Amino acid substitutions in a minibinder against methionine synthase

The target is vitamin B12-dependent methionine synthase from Eubacteriales, possibly just one domain of the enzyme.

Target sequence: MSNFCKGADCMIETMLDDIPFEITDSQFLSAIKIPEDSSEADEAIRLLKEACYIARPKAIYIEAYVESRTEDAIVIDGKTFNSRLLSTKTKSTHRLFPYIATCGVEIEQWAGGITDPLKAYFADMIMQLALKSAVNGLVKHLTEKRLRGELSCMNPGALEDWPISEQKKLFSLFADTAGVKLTDSFLMIPVKSSSGIYFTSDKKFENCELCPRENCPSRRAAYRPDV

Starting minibinder, 89 residues: NKIEKFFKINPEAYDQIIKEFSKFFGKDYKKVKKKYNEIVKEFIEEYKDYEDDLKLYFAKLFQENFQSILYAILFEDASFEEILSLLFN

A model of the two together, with the target as the first chain:
């Protein structure tokens, strides 16, 4: 784990770059809906083994505080984030954890060499699981080391109230973006990446917790209708 | 409309994948294709009035997440709102 200090008024960046990417063959095949006794299972498992050797899922976060607040915005590190919900949902907390989490450029580069449609599906699912590992590792770290109470998350672009154009400002908080780049159209590369702000609240809030979907490969947290 | 144009450029590629994966997973291809087309229509309508750079972002985000979107259609009968949630994590 490495820490970075930027500028004269330093916010400490914490890199989690030793997050395990571990899944059993059976768990993987179940997640991607491939029968264990099929010939496709052997190929999927072979790709999983390659990916497990290569993958470096990672996350970086900072511990931040709201410098000022209006009805429609908060200021972090001299930068104004325009969101009414972000302003209201963070009123009861003094600590915010802006973050970037990613499947890692290593596994994305590996997947980029795969052109067969079925293998590309397997590789896409593997990258999604690697991102899930990065997010889960970050959440575990924050819960055990940094936070008390329920952990909530907001993400640029998830709701109209906090538009995706603000993702550029979120990224500007970081000296190191864990290898994740933004295109001119705000797309994260690798696309299997997540960025946002974790914070504590009286009730847990995540964009996806309002979705009743089951077995979603992109889910950052299990569907929890009570959360 | 840049987002409409984006979806028209490669309709055969997406349709072939939808057909192959529906067959492979034992799903009704016509039902899956209908649901996919409904999601695309709703996606175009959702973002049609945005600036061109943002329309391009949304179109590319959809494209880069095609496998995850197809998974959600095939196995979760996902709504448009659930697909949007998927795209923004």
């Amino acid at each position: 784990m490495s820490n970075f200090c930027k500028g004269a008024d330093c916010m400490i960046e914490t890199m989690l770059d030793d997050i395990p990417f571990e899944i059993t063959d059976s768990q993987f095949l179940s997640a991607i809906k491939i029968p264990e006794d099929s010939s496709e299972a052997d190929e999927a498992i072979r790709l999983l083994k390659e990916a497990c050797y290569i993958a470096r899922p990672k996350a970086i976060y900072i511990e931040a505080y709201v410098e000022s607040r209006t009805e429609d915005a908060i200021v972090i590190d001299g930068k104004t984030f325009n969101s009414r919900l972000l302003s209201t949902k963070t009123k009861s907390t003094h600590r915010l954890f802006p973050y970037i989490a990613t499947c890692g450029v290593e596994i994305e580069q590996w997947a980029g060499g795969i052109t067969d449609p079925l293998k590309a599906y397997f590789a896409d699912m593997i990258m999604q699981l690697a991102l899930k590992s990065a997010v889960n590792g970050l959440v575990k770290h924050l819960t055990e080391k940094r936070l008390r109470g329920e952990l909530s998350c907001m993400n640029p672009g998830a709701l109209e109230d906090w538009p995706i154009s603000e993702q550029k400002k979120l990224f500007s908080l970081f000296a190191d973006t864990a290898g994740v780049k933004l295109t001119d159209s705000f797309l994260m590369i690798p696309v299997k990446s997540s960025s946002g702000i974790y914070f504590t609240s009286d009730k847990k809030f995540e964009n996806c917790e309002l979705c009743p979907r089951e077995n979603c490969p992109s889910r950052r947290a299990a569907y929890r209708p009570d959360v | 409309n840049k987002i409409e144009k984006f979806f028209k450029i490669n309709p055969e590629a997406y349709d072939q994948i939808i057909k192959e994966f529906s067959k492979f997973f034992g799903k009704d291809y016509k039902k899956v294709k209908k649901k996919y087309n409904e999601i695309v229509k709703e996606f175009i309508e959702e973002y049609k009035d945005y600036e061109d750079d943002l329309k391009l972002y949304f179109a590319k985000l959809f494209q880069e997440n095609f496998q995850s979107i197809l998974y959600a259609i095939l196995f979760e009968d996902a709504s448009f709102e659930e697909i949007l949630s998927l795209l923004f994590n």

The site includes a helical face bearing target P117, Y121, D124, M125 and Q128, the neighbouring K33 and I34, and a patch around I164, F186 and L187. The binder meets it mainly with helices 2 and 4. Every structure and binding change here comes from computation, not from experiment. Each step alters the parent, meaning the best design so far.

Step 1. Following Y57H, S68D, A72G and E82F, the target is predicted to be bound far more weakly. In the parent, binder Y57 rests on target I164, S185, F186 and L187, while binder S68 hydrogen-bonds to target Q128 and K192. The variant has no reliable pose. A smaller ring at 57 and a helix-loosening glycine at 72 are plausible causes, but neither is tested alone.

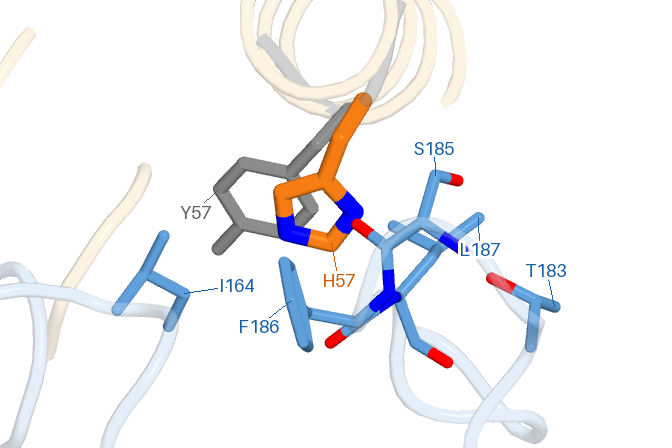
Y57H overlaid on the parent's pose near target I164, F186 and L187, with the old side chain gray, the new one orange and target residues blue. Here and below, any dashes link polar atoms that lie close in one sampled model; the text goes by what most predictions agree on, which may be fewer bonds.

Step 2. Modelled binding after L54E, Y71H and F88N is better than the parent's. Binder H71 gives up tyrosine's contacts with target A31 and K33, but hydrogen-bonds to target Y121 and still lies against it and M125. Binder position 54 moves from target F186 to I164, and N88 keeps only target A158. Binder N89 gains a backbone hydrogen bond to target S194. The new polar bonds may contribute, and all three substitutions carry forward.

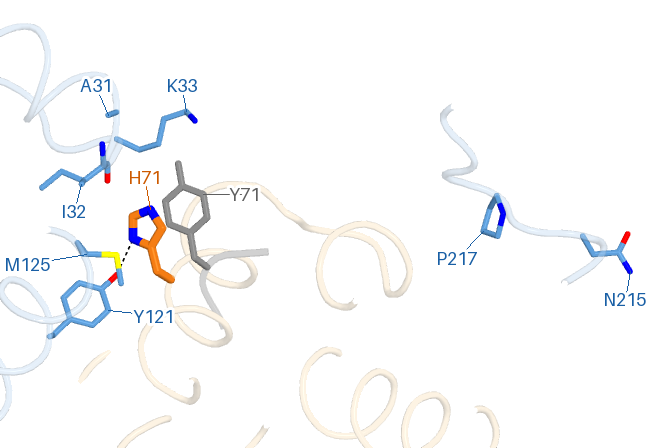
Y71H among target A31, K33, Y121 and M125.

Step 3. The F25I, K60S variant is expected to associate much less readily than the parent. Binder F25 covers target I34 and Y121, whereas binder K60 only grazes target S185 and L187. No dependable pose emerges, so the new contacts are unknown. Losing the broad aromatic ring seems the likelier cause.

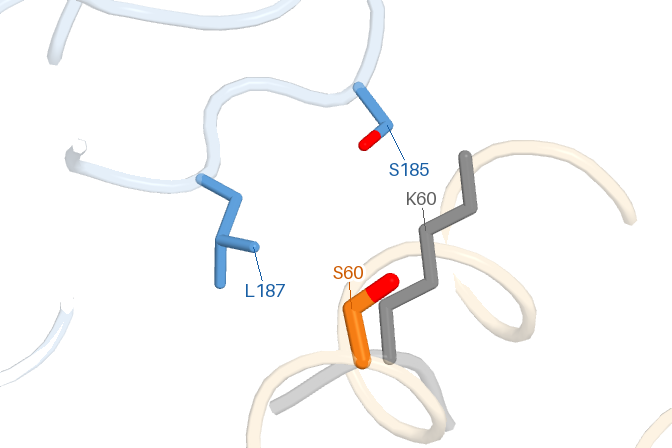
K60S overlaid on the parent's pose beside target S185 and L187.

Step 4. With E64M and H71M, computed affinity is far lower. Binder M64 adds target L187 to the existing V191 contact, but M71 loses target M125 and the hydrogen bond to Y121. The pose shifts, breaking the bonds from binder S68 and N89 to target K192 and S194. Flexible methionine may be a poor replacement for a polar ring at 71.

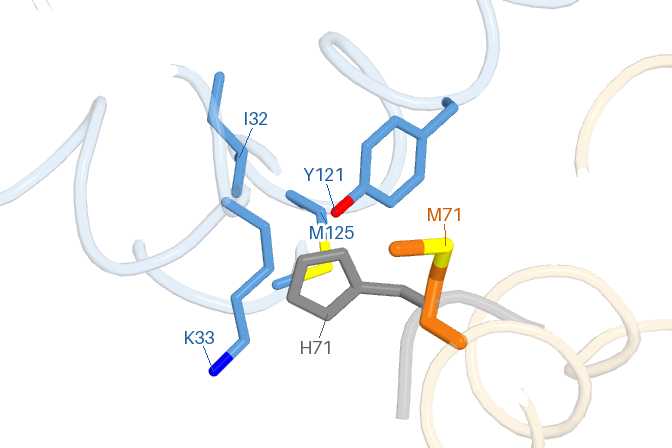
H71M beside target K33, Y121 and M125.

Step 5. E42L with F75Y is a predicted loss for binding. Binder position 42, in helix 3, has no lasting target contact either way, and both rings at 75 lie against target K33. The contacts leave this loss unexplained.

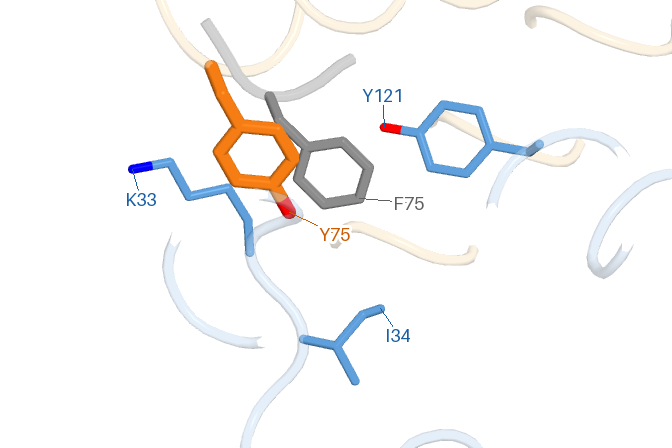
F75Y near target K33, I34 and Y121.

Step 6. Following F21I, Y50R and E54D, the target should be bound about as well as before, according to the model. Binder I21 keeps target Y121 and trades P117 for L118, while R50 stays on target E160. Binder D54 touches target P163 and hydrogen-bonds to the I164 backbone. Elsewhere, new packing may offset losses that include the bond to target S194. The parent is kept.

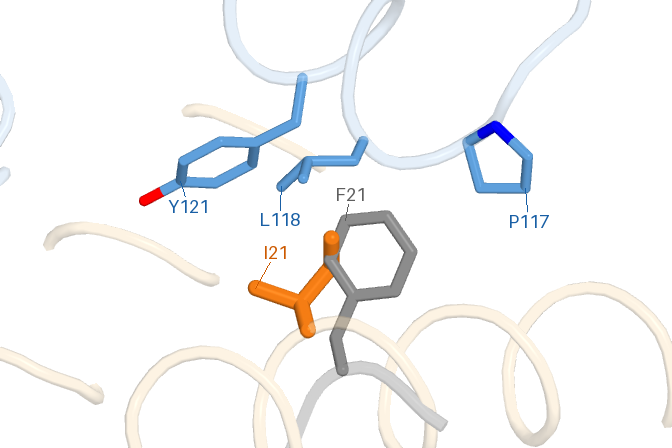
F21I with target P117, L118 and Y121.

Step 7. Predicted binding after E64K and L86F surpasses the parent's. Binder K64 lies on target V191 as glutamate did, so the charge reversal brings no new partner. Binder F86 settles against target Q128, which leucine hardly reached. The larger ring may fill that space better, though the credit is shared. Both substitutions join the parent.

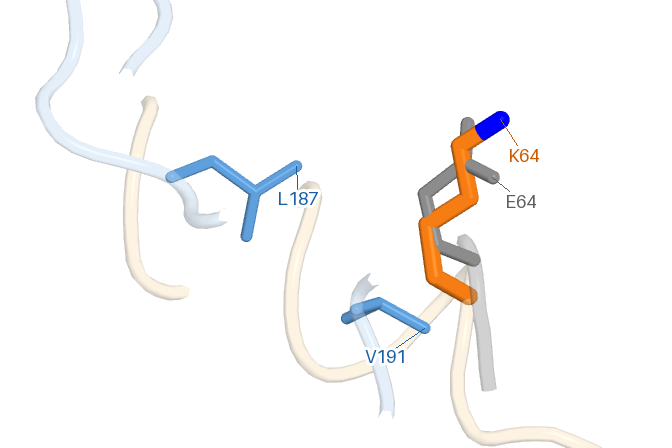
E64K beside target L187 and V191.

Step 8. The F21Y, N65L, H71Y, F86G variant associates less readily in the model. Binder Y21 and Y71 hydrogen-bond to the backbones of target P117 and A31, but give up the L118 contact and the Y121 hydrogen bond, respectively. Binder L65 cannot hydrogen-bond to target K192 as asparagine did, and G86 leaves target Q128. The new bonds apparently fail to cover these losses.

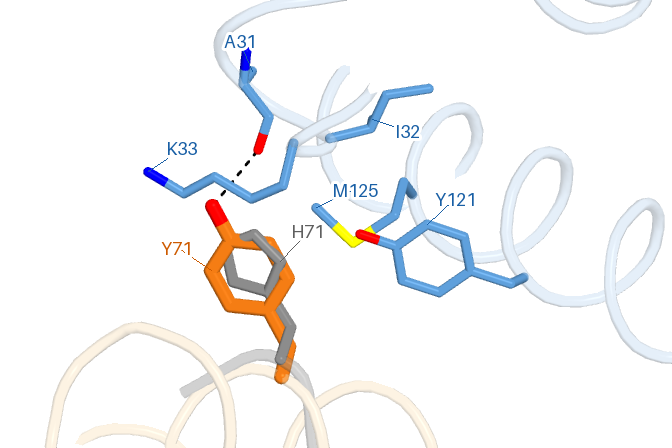
H71Y among target A31, K33, Y121 and M125.

Step 9. For F75Y with N89D, affinity is computed to be much lower. The binder adopts a different pose, in which Y75 no longer holds target K33. Binder D89 forms salt bridges with target K132 and R220 in place of the backbone bond to S194. Attractive charge pairs evidently need not improve a complex when the rest of it rearranges.

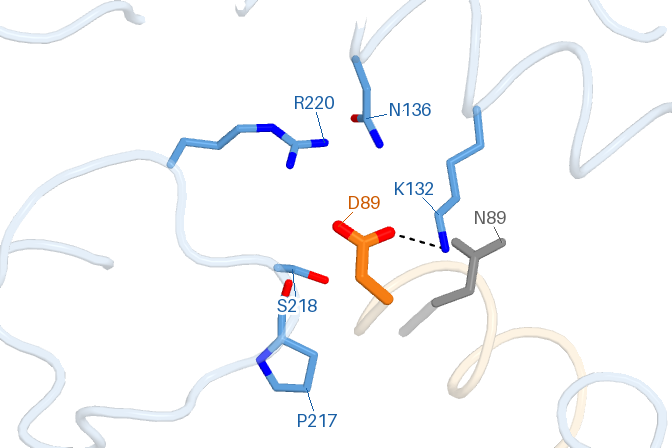
N89D near target K132 and R220, with the parent overlaid on the variant's pose.

Step 10. Together, F24V, Y50E, Q67L and H71M are a large predicted loss. Binder V24 scarcely reaches the pocket of target I34, E40 and L118 that phenylalanine occupied. Binder E50 leaves target E160, perhaps through charge repulsion. Binder L67 trades target D124 for A120, and M71 again loses target M125 and the Y121 bond. The pose shifts, and binder S68 loses hydrogen bonds to target D124 and K192.

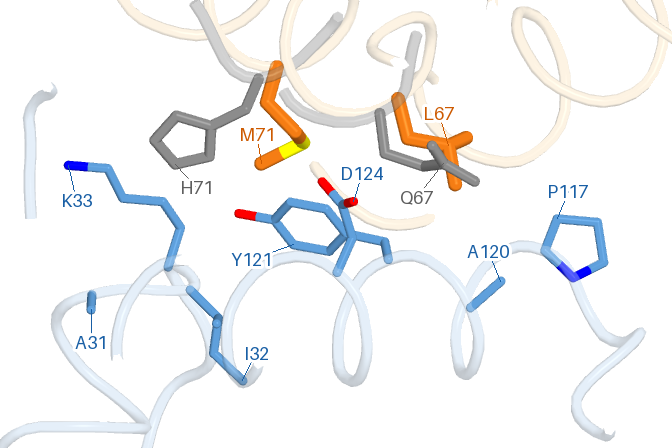
H71M and Q67L near target K33, A120, Y121 and D124.

Step 11. Following K60N, F75Y and F86H, the target is expected to be held far less tightly. Each new side chain keeps its predecessor's partners: target S185 and L187, K33, and Q128, respectively. However, binder F21, F25 and F58 lose target L118, K33 and G157, suggesting a looser fit overall. F75Y has now appeared in three weaker variants, though never alone.

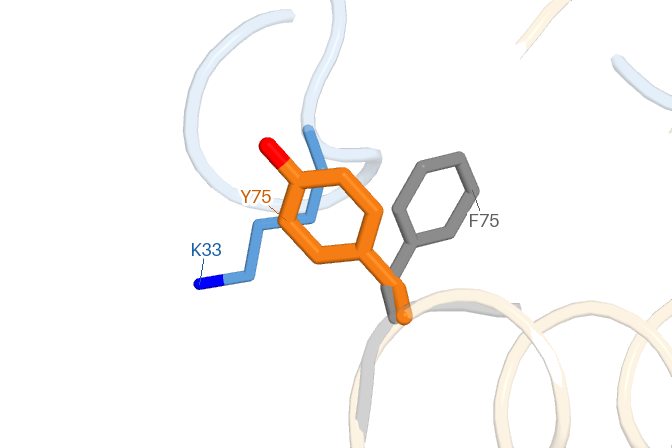
F75Y beside target K33, with the parent overlaid on the variant's pose.

Step 12. Computed binding after F21P, F25M, Y50F and E54D falls far below the parent's. Binder P21 retains only target Y121, and proline probably strains helix 2. Binder M25 abandons target K33 and I34 for Y121, F50 leaves target E160, and D54 only brushes target I164. Since E54D was tolerated in step 6, the other substitutions are stronger suspects.

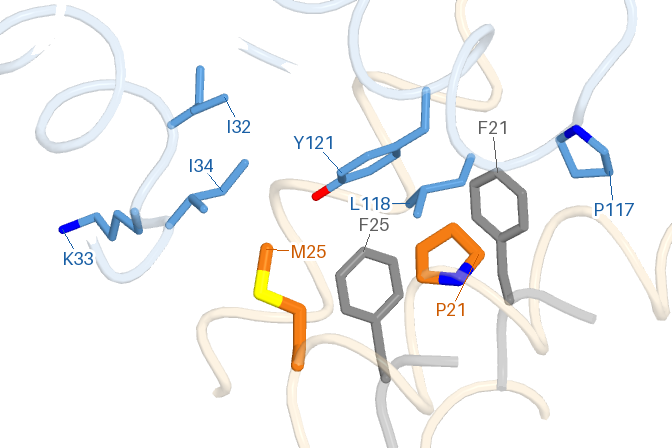
F25M and F21P near target K33, I34, P117, L118 and Y121.

Step 13. The Y50E, F58P, H71R, N88F variant is predicted to associate far less readily. Binder E50 and P58 lose target E160 and G157, and the proline sits within helix 4. Binder R71 hydrogen-bonds to the target A31 backbone instead of Y121, but brings positive charge close to target K33. Binder F88 moves from target A158 to G157 and R219. Repulsion and helix distortion could both contribute.

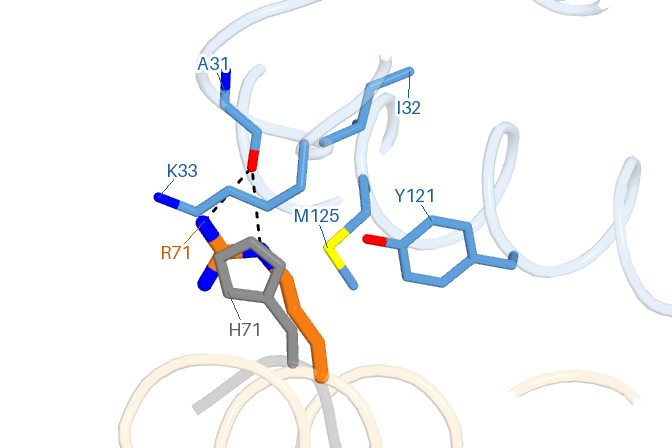
H71R among target A31, K33, Y121 and M125.

Step 14. With F58R, Q67L, A72L and E82D, modelled affinity is higher. Binder R58 keeps the packing on target G157 and adds a hydrogen bond to its backbone. Binder L67 adds target A120 to Y121 and D124, a sensible fit for a nonpolar side chain. Positions 72 and 82 remain without stable target contacts. All four carry forward, including Q67L, which failed in different company in step 10.

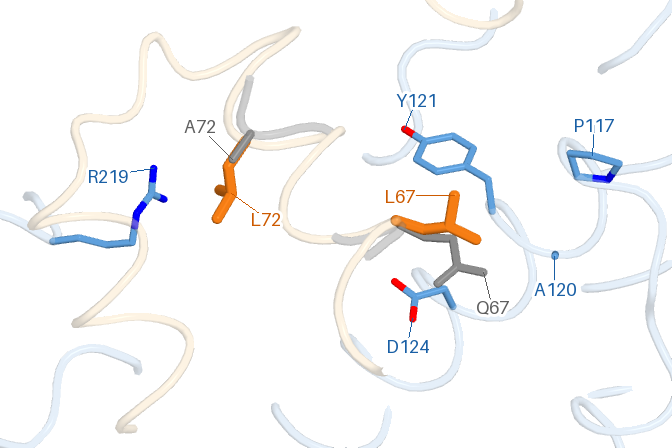
Q67L and A72L near target A120, Y121 and D124.

Step 15. The set K60E, S79D and N89Q is neutral for predicted binding. Binder E60 turns a glancing contact into a hydrogen bond with target S185, and D79 just reaches target P217. Binder Q89 loses the backbone bond to target S194. One bond may balance the other, and the parent stays.

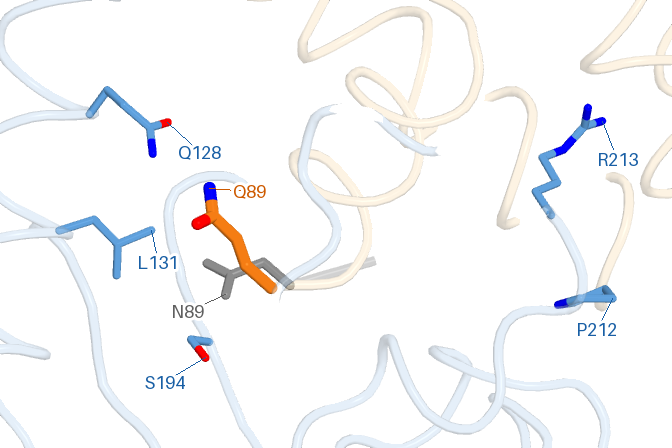
N89Q near target Q128 and S194.

Step 16. Following I17T, F21W, D53N and E54R, the target is bound more weakly in the prediction. Despite its size, binder W21 keeps only target Y121, losing P117 and L118. Binder R54 moves from target I164 to P163, while position 17 stays out of steady contact. Binder N53 gains a hydrogen bond to the target D184 backbone, apparently too little to compensate.

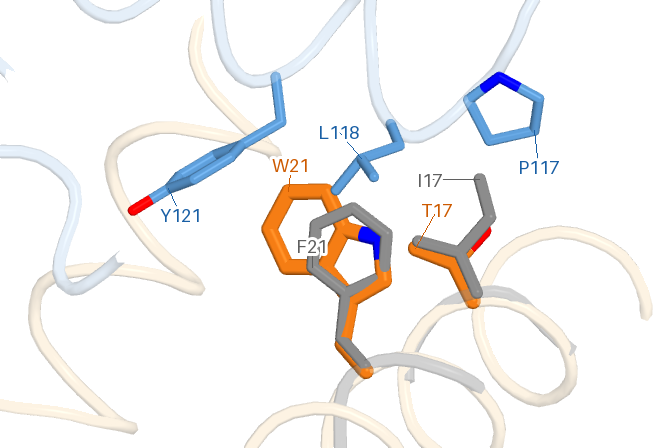
F21W and I17T near target P117, L118 and Y121.

The best design is the step 14 variant, carrying L54E, F58R, E64K, Q67L, Y71H, A72L, E82D, L86F and F88N. It is predicted to bind far better than the starting design, with a confidently modelled interface.

Final sequence: NKIEKFFKINPEAYDQIIKEFSKFFGKDYKKVKKKYNEIVKEFIEEYKDYEDDEKLYRAKLFQKNFLSILHLILFEDASFEDILSFLNN

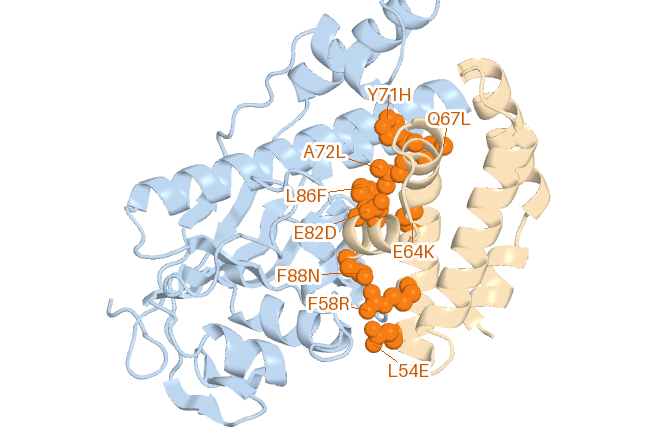
The final complex, with the target pale blue, the binder pale orange and side chains that differ from the start as orange spheres.

Because substitutions came in groups, the preferences at single positions remain inferences. The predictions favor phenylalanines at binder 21, 24 and 25 over the largely nonpolar surface of target I34, P117, L118 and Y121, with isoleucine tolerated at 21. They also favor aromatic rings at Y50 on target E160, Y57 across I164, F186 and L187, F75 on K33 and F86 on Q128. Near target Y121, they favor a nonpolar leucine at binder 67 and a compact, hydrogen-bonding histidine at 71. Polar anchors complete the interface: binder R58 to the target G157 backbone, N65 to K192, and S68 to D124 and K192.

The predictions disfavor prolines within the contacting helices, smaller side chains at binder 24, 25 and 57, tyrosine at 75, and methionine or arginine at 71. They also argue against placing like charges beside target K33 or E160, and against gaining new contacts at the cost of the established pose.